Nanobody design against a DUF2703 domain-containing protein

Target sequence: MEIELLYTEDCPWYQTVLKYLEEIVKEKKLDIPVKMLKIKSDDDAVKHRFTGSPTARGNGQDIDFAAQEKEIVSMGCRLYLEGDKISNLPSKEMIRRAIESYIQGTSN

Starting nanobody, numbered sequentially rather than by an antibody scheme: QVQLQESGGGLVQPGGSLRLSCAASGSISSLIPMGWYRQPPGKQREWVATIFDDDSTYYADSVKGRFAISRDNAKNTVYLQMNDLKPEDTAVYYCNAASESSHSWGQGTQVTVSS

Backbone model:
Amino acid sequence: MEIELLYTEDCPWYQTVLKYLEEIVKEKKLDIPVKMLKIKSDDDAVKHRFTGSPTARGNGQDIDFAAQEKEIVSMGCRLYLEGDKISNLPSKEMIRRAIESYIQGTSN
Amino acid sequence: QVQLQESGGGLVQPGGSLRLSCAASGSISSLIPMGWYRQPPGKQREWVATIFDDDSTYYADSVKGRFAISRDNAKNTVYLQMNDLKPEDTAVYYCNAASESSHSWGQGTQVTVSS
């Protein structure tokens, strides 16, 4: 399993997402690092299919399952929708559910 | 809305120390995280250190063991203690604070490390 966090420095919420990822990795006893990837330019964003900061992926799959079919490349600060709530970062629970799904998929 | 004011920058010789301060005012509840970034001459802004409301701290690899972030909740102030400064630490240092739906940057304070 590979976990990636793609980000820009101008959108600081990636730091909270990193903290959530590391806590959940420890909680699930996965013993894997979070791979940090700084997106530096529009060309870099295209290369990595970056959909705004922050973006977290497990084995190339976005942690926001509702967003995976809408790949709009952006250097901007990403918005997450959970029910009626709009936020500049995914909730810890969204991240936990995504990682649990990746674990289940890997064990198959 | 949160206003941030950095202070403590200056000129220092290699190996020296500085302590940066970031005073926060305004609507400061739910500020998670608070931290320091820097922009070296001719380069993009880069992360330095972050402190969360549970006092957990995180550092960029380039500053681990030399820099320490801390805060004083009574003063709504975050500090960056910078030791063993090197020429590559020369930058404008920015304080940042974020809530779930907004964030603020300070105006920056210049740190210059030169012999």

All structures and binding changes here are computed predictions, not measurements.

The first candidate carries p.Ser56Tyr in CDR2 and p.Ser99Pro in CDR3. For binding to the target, the pair is predicted to be neutral. Tyr56 packs against target Lys19, which serine only grazed, while Pro99 loses the backbone hydrogen bond to target Trp13. Gain and loss may cancel, and the starting design remains the reference.

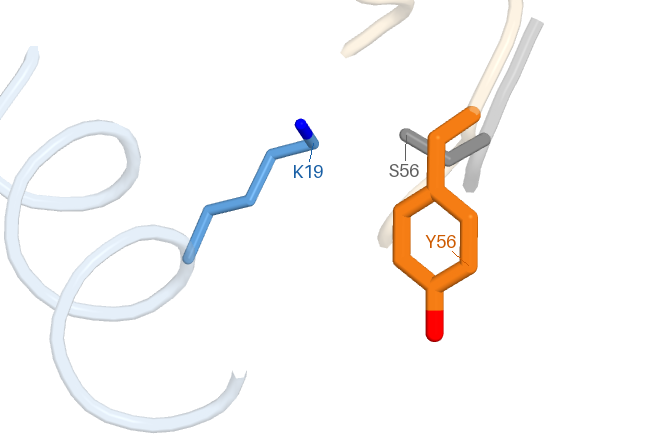
p.Ser56Tyr beside target Lys19, with the old side chain gray, the new one orange and target residues blue. Each close-up shows one of several predicted models, with close polar atoms joined by dashes; the text follows the consensus of the predictions, so the two can differ.

The predicted effect of p.Phe52Thr with p.Ser99Tyr on binding is strongly negative. Phe52 in CDR2 covers Gln15, Thr16 and Lys19 on a target helix, and the candidate has no reliable pose. Losing that broad ring is a plausible cause, though the bulky Tyr99 may contribute.

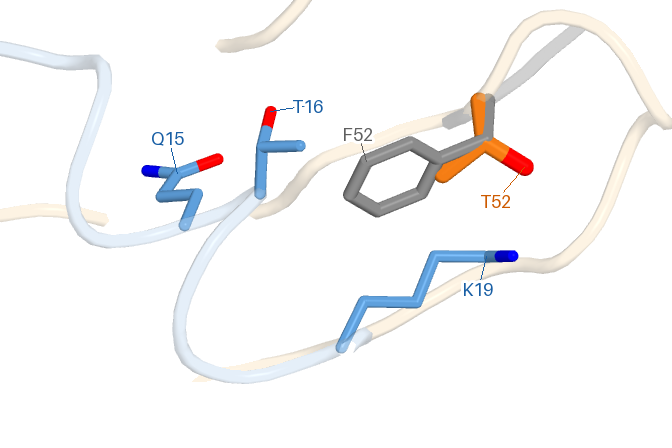
p.Phe52Thr laid onto the reference pose, with target Gln15, Thr16 and Lys19.

Compared with the reference, p.Glu100Phe in CDR3 is predicted to reduce affinity. Glu100 forms a salt bridge with target Lys85 and hydrogen bonds through its backbone to Ser87 and Asn88. Phenylalanine cannot pair with the lysine, which may be why the pose becomes uncertain.

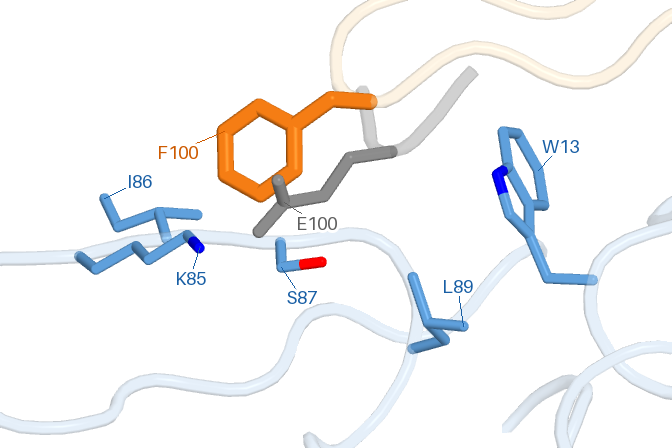
p.Glu100Phe laid onto the reference pose, with target Lys85, Ser87 and their neighbors.

For binding to the target, p.Pro33Gln in CDR1 is predicted to be highly beneficial. Proline only brushes target Gln15 and Thr16, whereas glutamine hydrogen bonds to the backbone of Pro12 and Thr16 and to the Thr16 side chain. Its long, flexible amide appears to reach polar groups that proline cannot engage. Binder Glu100 also picks up packing against target Leu89. This candidate becomes the reference.

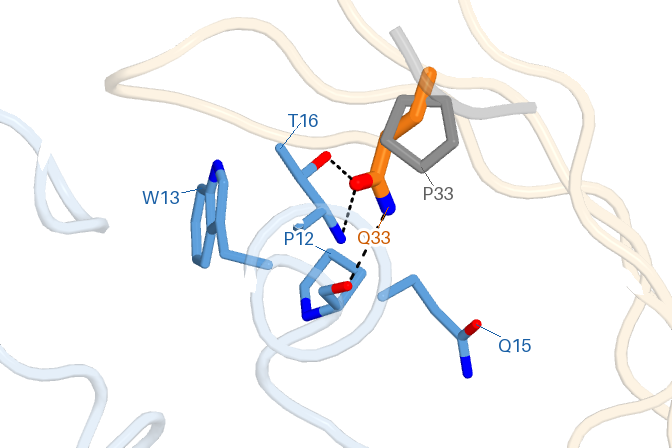
p.Pro33Gln with target Pro12, Trp13, Gln15 and Thr16.

The computed effect of p.Gln33Ala with p.Ser101Asn on binding is strongly negative. Alanine gives up all the glutamine's hydrogen bonds, and Glu100 loses its packing on target Leu89. Position 101 in CDR3 touches the target only lightly with either residue, so position 33 is the likelier cause.

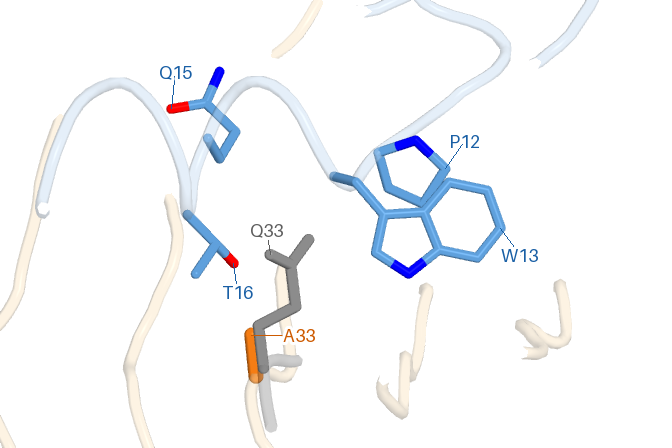
p.Gln33Ala with target Pro12, Trp13, Gln15 and Thr16.

Together, p.Asp54Gln in CDR2 and p.Ser102Ile in CDR3 are predicted to reduce affinity sharply. Asp54 makes a salt bridge with target Lys19, despite lying near the like-charged Glu23, while Ser102 has little contact. Removing the charge pair may matter, but no dependable pose emerges and the mutations cannot be separated.

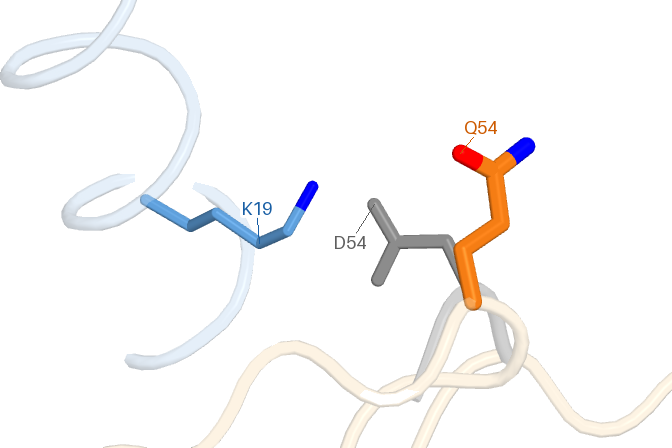
p.Asp54Gln laid onto the reference pose, with target Lys19.

For binding to the target, p.Gln33Asn is predicted to be highly detrimental. The model no longer places the binder with confidence. Asparagine keeps the amide but is one methylene shorter, suggesting that the hydrogen bonds to target Pro12 and Thr16 depend on reach as well as chemistry.

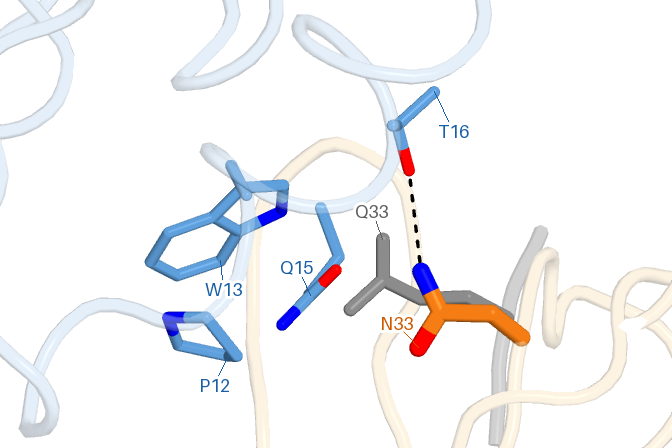
p.Gln33Asn with target Pro12, Trp13, Gln15 and Thr16.

The modelled effect of p.Ile32Thr in CDR1 on binding is negative. Isoleucine packs against target Thr16 and Leu89, but the smaller, more polar threonine holds no consistent contact. Neighboring Gln33 also loses its bond to the Thr16 backbone, so Ile32 may both fill a nonpolar patch and steady the loop.

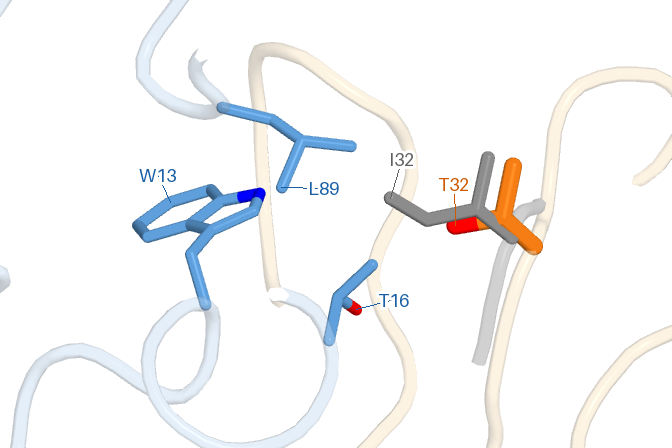
p.Ile32Thr with target Trp13, Thr16 and Leu89.

Relative to the reference, p.Tyr58Phe in CDR2 with p.Asn96Ala in CDR3 is expected to reduce affinity. Phe58 still packs on target Lys19, but Ala96 gives up the asparagine's contact with Pro12, and Gln33 again loses its bond to the Thr16 backbone. The contacts point toward position 96 without isolating it.

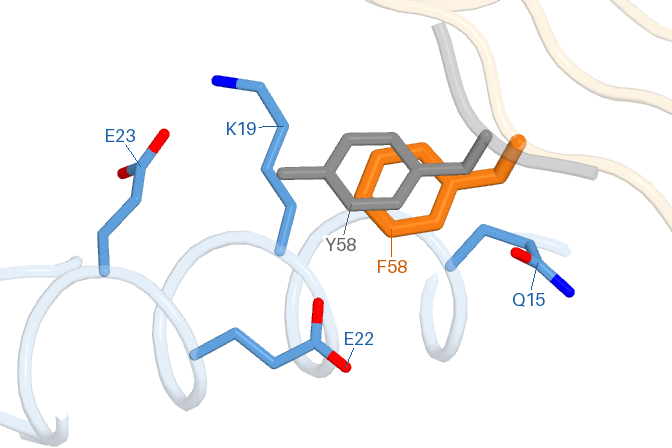
p.Tyr58Phe with target Gln15, Lys19, Glu22 and Glu23.

For binding to the target, p.Thr50Val in CDR2 is predicted to be neutral. In the current reference, threonine only skims target Gln15, and the similarly shaped valine packs against it. The hydroxyl seems dispensable, but the extra packing brings no clear gain, and Thr50 stays.

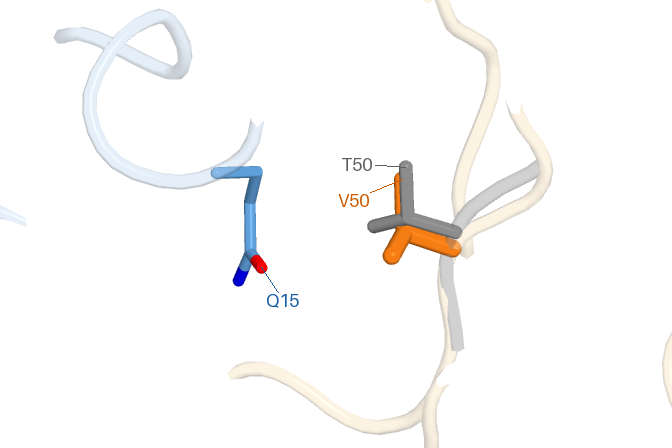
p.Thr50Val beside target Gln15.

The predicted effect of p.Ser101Thr with p.His103Gln, both in CDR3, is positive for binding. Gln103 keeps the histidine's packing on target Pro12 and Trp13 and adds a hydrogen bond to the Asp10 backbone. Thr101, like serine, makes only glancing contacts. The new bond is the likelier explanation, though neither mutation is tested alone. Both enter the reference.

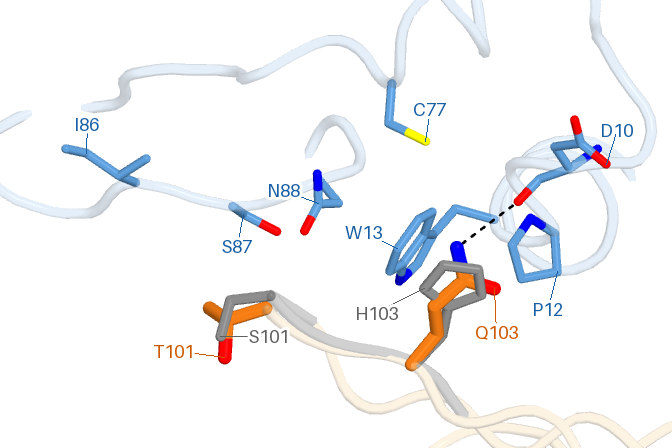
p.His103Gln and p.Ser101Thr with target residues including Asp10, Pro12, Trp13 and Ile86 to Asn88.

Compared with this reference, p.Phe52Leu is predicted to reduce affinity. Leucine keeps the contact with target Lys19 but loses Gln15 and Thr16. Elsewhere, binder Tyr58 leaves Lys19 and framework Arg45 loses its backbone bond to target Lys38, although Thr50 gains packing on Gln15. A branched aliphatic side chain apparently covers this helix less well than a flat ring.

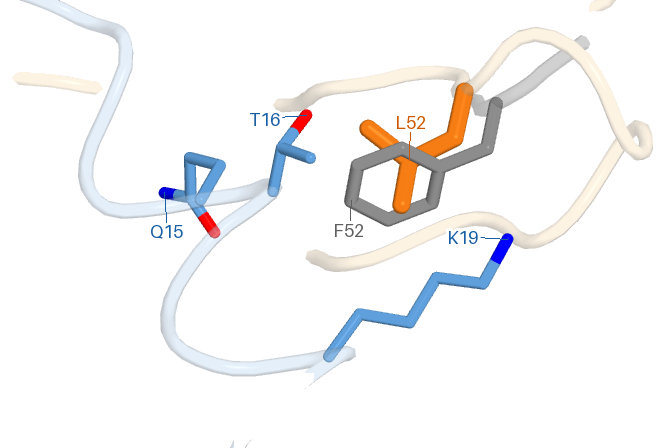
p.Phe52Leu with target Gln15, Thr16 and Lys19.

For binding to the target, p.Ser102Tyr is computed to be neutral. Both residues make only faint contact with target Trp13 and Asn88, so the ring seems to find nothing to rest against. Ser102 is retained.

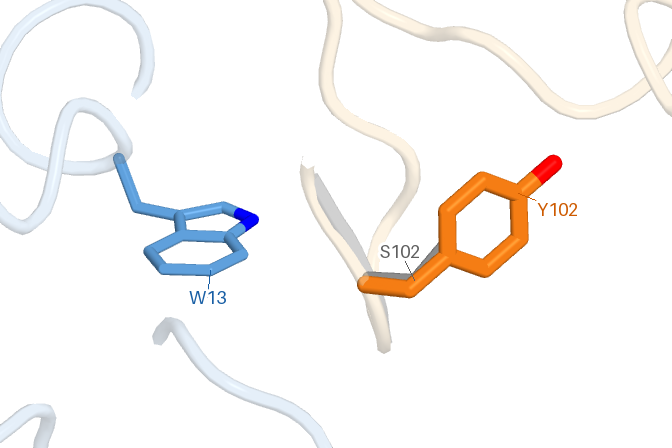
p.Ser102Tyr near target Trp13.

The predicted effect of p.Tyr58Arg on binding is positive. Tyrosine packs on target Lys19, while arginine packs on Leu18 and forms a salt bridge with Glu22. A long carbon chain ending in a positive charge plausibly suits these adjacent nonpolar and acidic residues. Although framework Tyr37 loses its packing on target Glu9, this candidate becomes the reference.

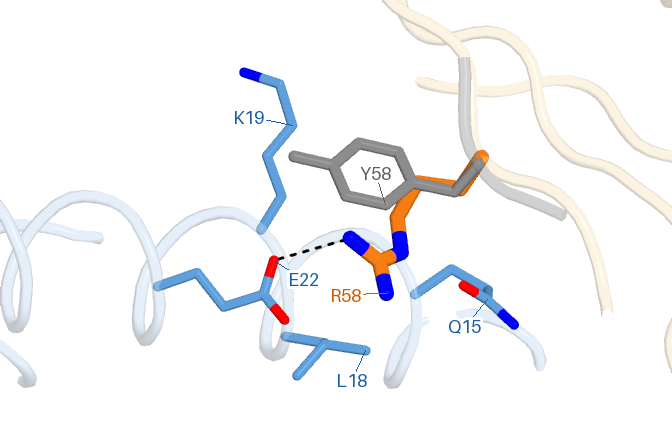
p.Tyr58Arg with target Gln15, Leu18, Lys19 and Glu22.

The combination of p.Arg58Leu and p.Ser99Ala is predicted to preserve affinity. Leu58 loses the salt bridge and barely reaches the target helix, while Ala99 keeps the backbone bond to Trp13. Binder Ile32 and Gln33 each lose a contact with target Thr16, but Gln33 gains a hydrogen bond to Gln15 and Tyr37 engages Glu9. These shifts may compensate, so the salt bridge does not look essential. The reference is unchanged.

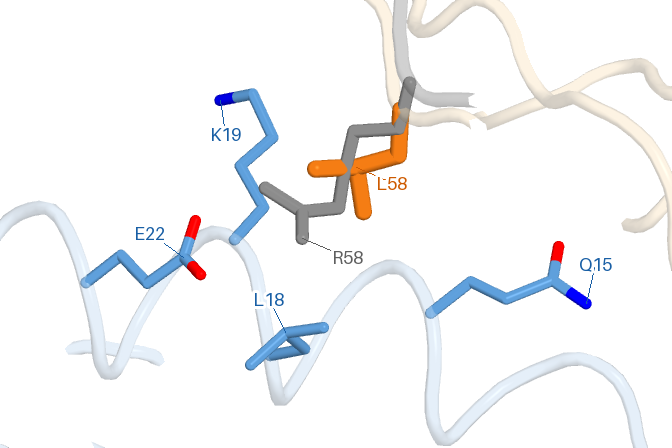
p.Arg58Leu with target Gln15, Leu18, Lys19 and Glu22.

For binding to the target, p.Arg58Tyr with p.Thr101Leu is predicted to be detrimental. Tyr58 returns to target Lys19, abandoning Leu18 and Glu22, and Leu101 packs on Ile86 and Ser87. The reversal at position 58 undoes an earlier gain, and the leucine's added packing evidently does not make up for it.

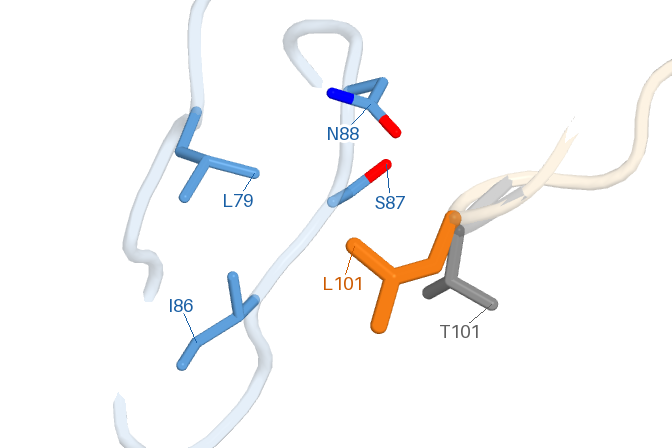
p.Thr101Leu with target Leu79, Ile86, Ser87 and Asn88.

The computed effect of p.Phe52Leu with p.Ser99Arg on binding is negative. Leu52 packs on target Gln15 and Lys19 but again misses Thr16, while Arg99 keeps the backbone bond to Trp13. New contacts, including a salt bridge from binder Asp53 to target Lys19, do not rescue the candidate. The result agrees with that of p.Phe52Leu alone.

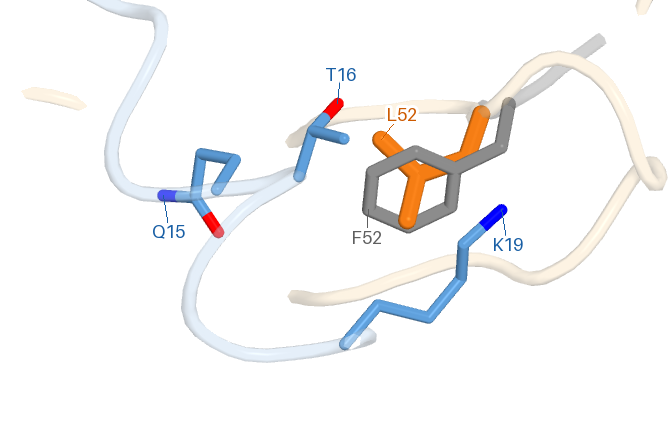
p.Phe52Leu with target Gln15, Thr16 and Lys19.

Compared with the reference, p.Ser99Thr is predicted to preserve affinity. The hydrogen bond to target Trp13 persists, as expected for a bond made by the binder's backbone, and the added methyl group makes no new contact. Ser99 stays.

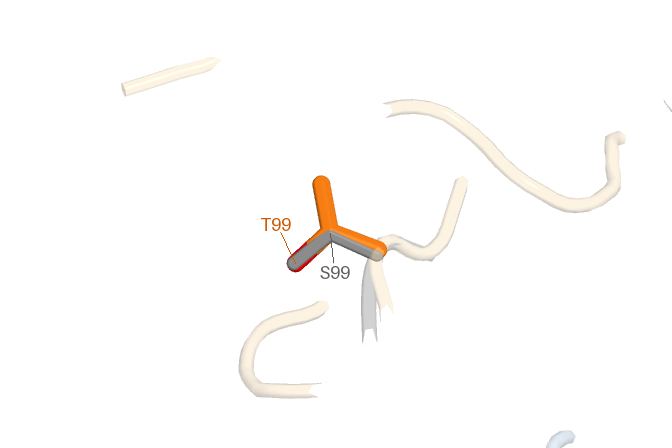
Close-up of p.Ser99Thr, with no target residue near enough to be drawn.

The best design carries p.Pro33Gln, p.Tyr58Arg, p.Ser101Thr and p.His103Gln. It has a confidently modelled interface and is predicted to bind far better than the starting nanobody.

Final sequence: QVQLQESGGGLVQPGGSLRLSCAASGSISSLIQMGWYRQPPGKQREWVATIFDDDSTRYADSVKGRFAISRDNAKNTVYLQMNDLKPEDTAVYYCNAASETSQSWGQGTQVTVSS

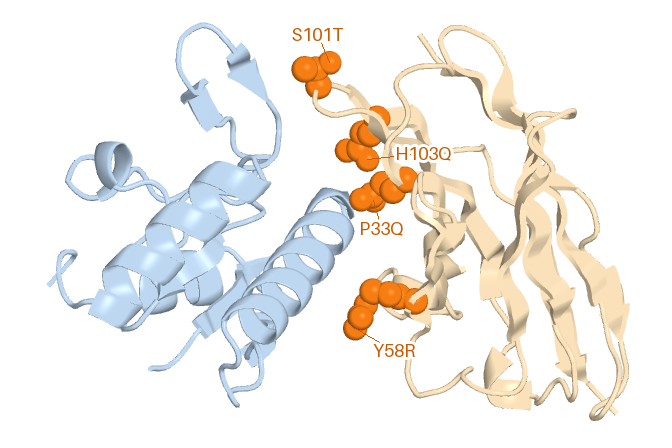
The final complex, with the target pale blue, the binder pale orange and the mutated side chains as orange spheres.

The predictions favor a binder that engages the target helix from Pro12 to Glu22 while CDR3 holds the segment from Lys85 to Leu89. The clearest preference is glutamine at binder position 33, long enough to hydrogen bond to target Pro12 and Thr16. Around it, the favored residues are hydrophobic Ile32 against target Thr16 and Leu89, aromatic Phe52 across Gln15, Thr16 and Lys19, and acidic Glu100 opposite Lys85. At position 58, arginine reaching target Leu18 and Glu22 is preferred to tyrosine, though leucine is tolerated alongside Ala99. Support for binder Asp54 against Lys19, Asn96 against Pro12 and Gln103 against the Asp10 backbone comes only from paired mutations.

The changes to avoid are shortening Gln33, making Ile32 smaller and polar, removing the Phe52 ring and swapping the Glu100 charge for a hydrophobic ring. Binder positions 50, 56, 99 and 102 accept some substitutions, but none tried there yields a predicted gain.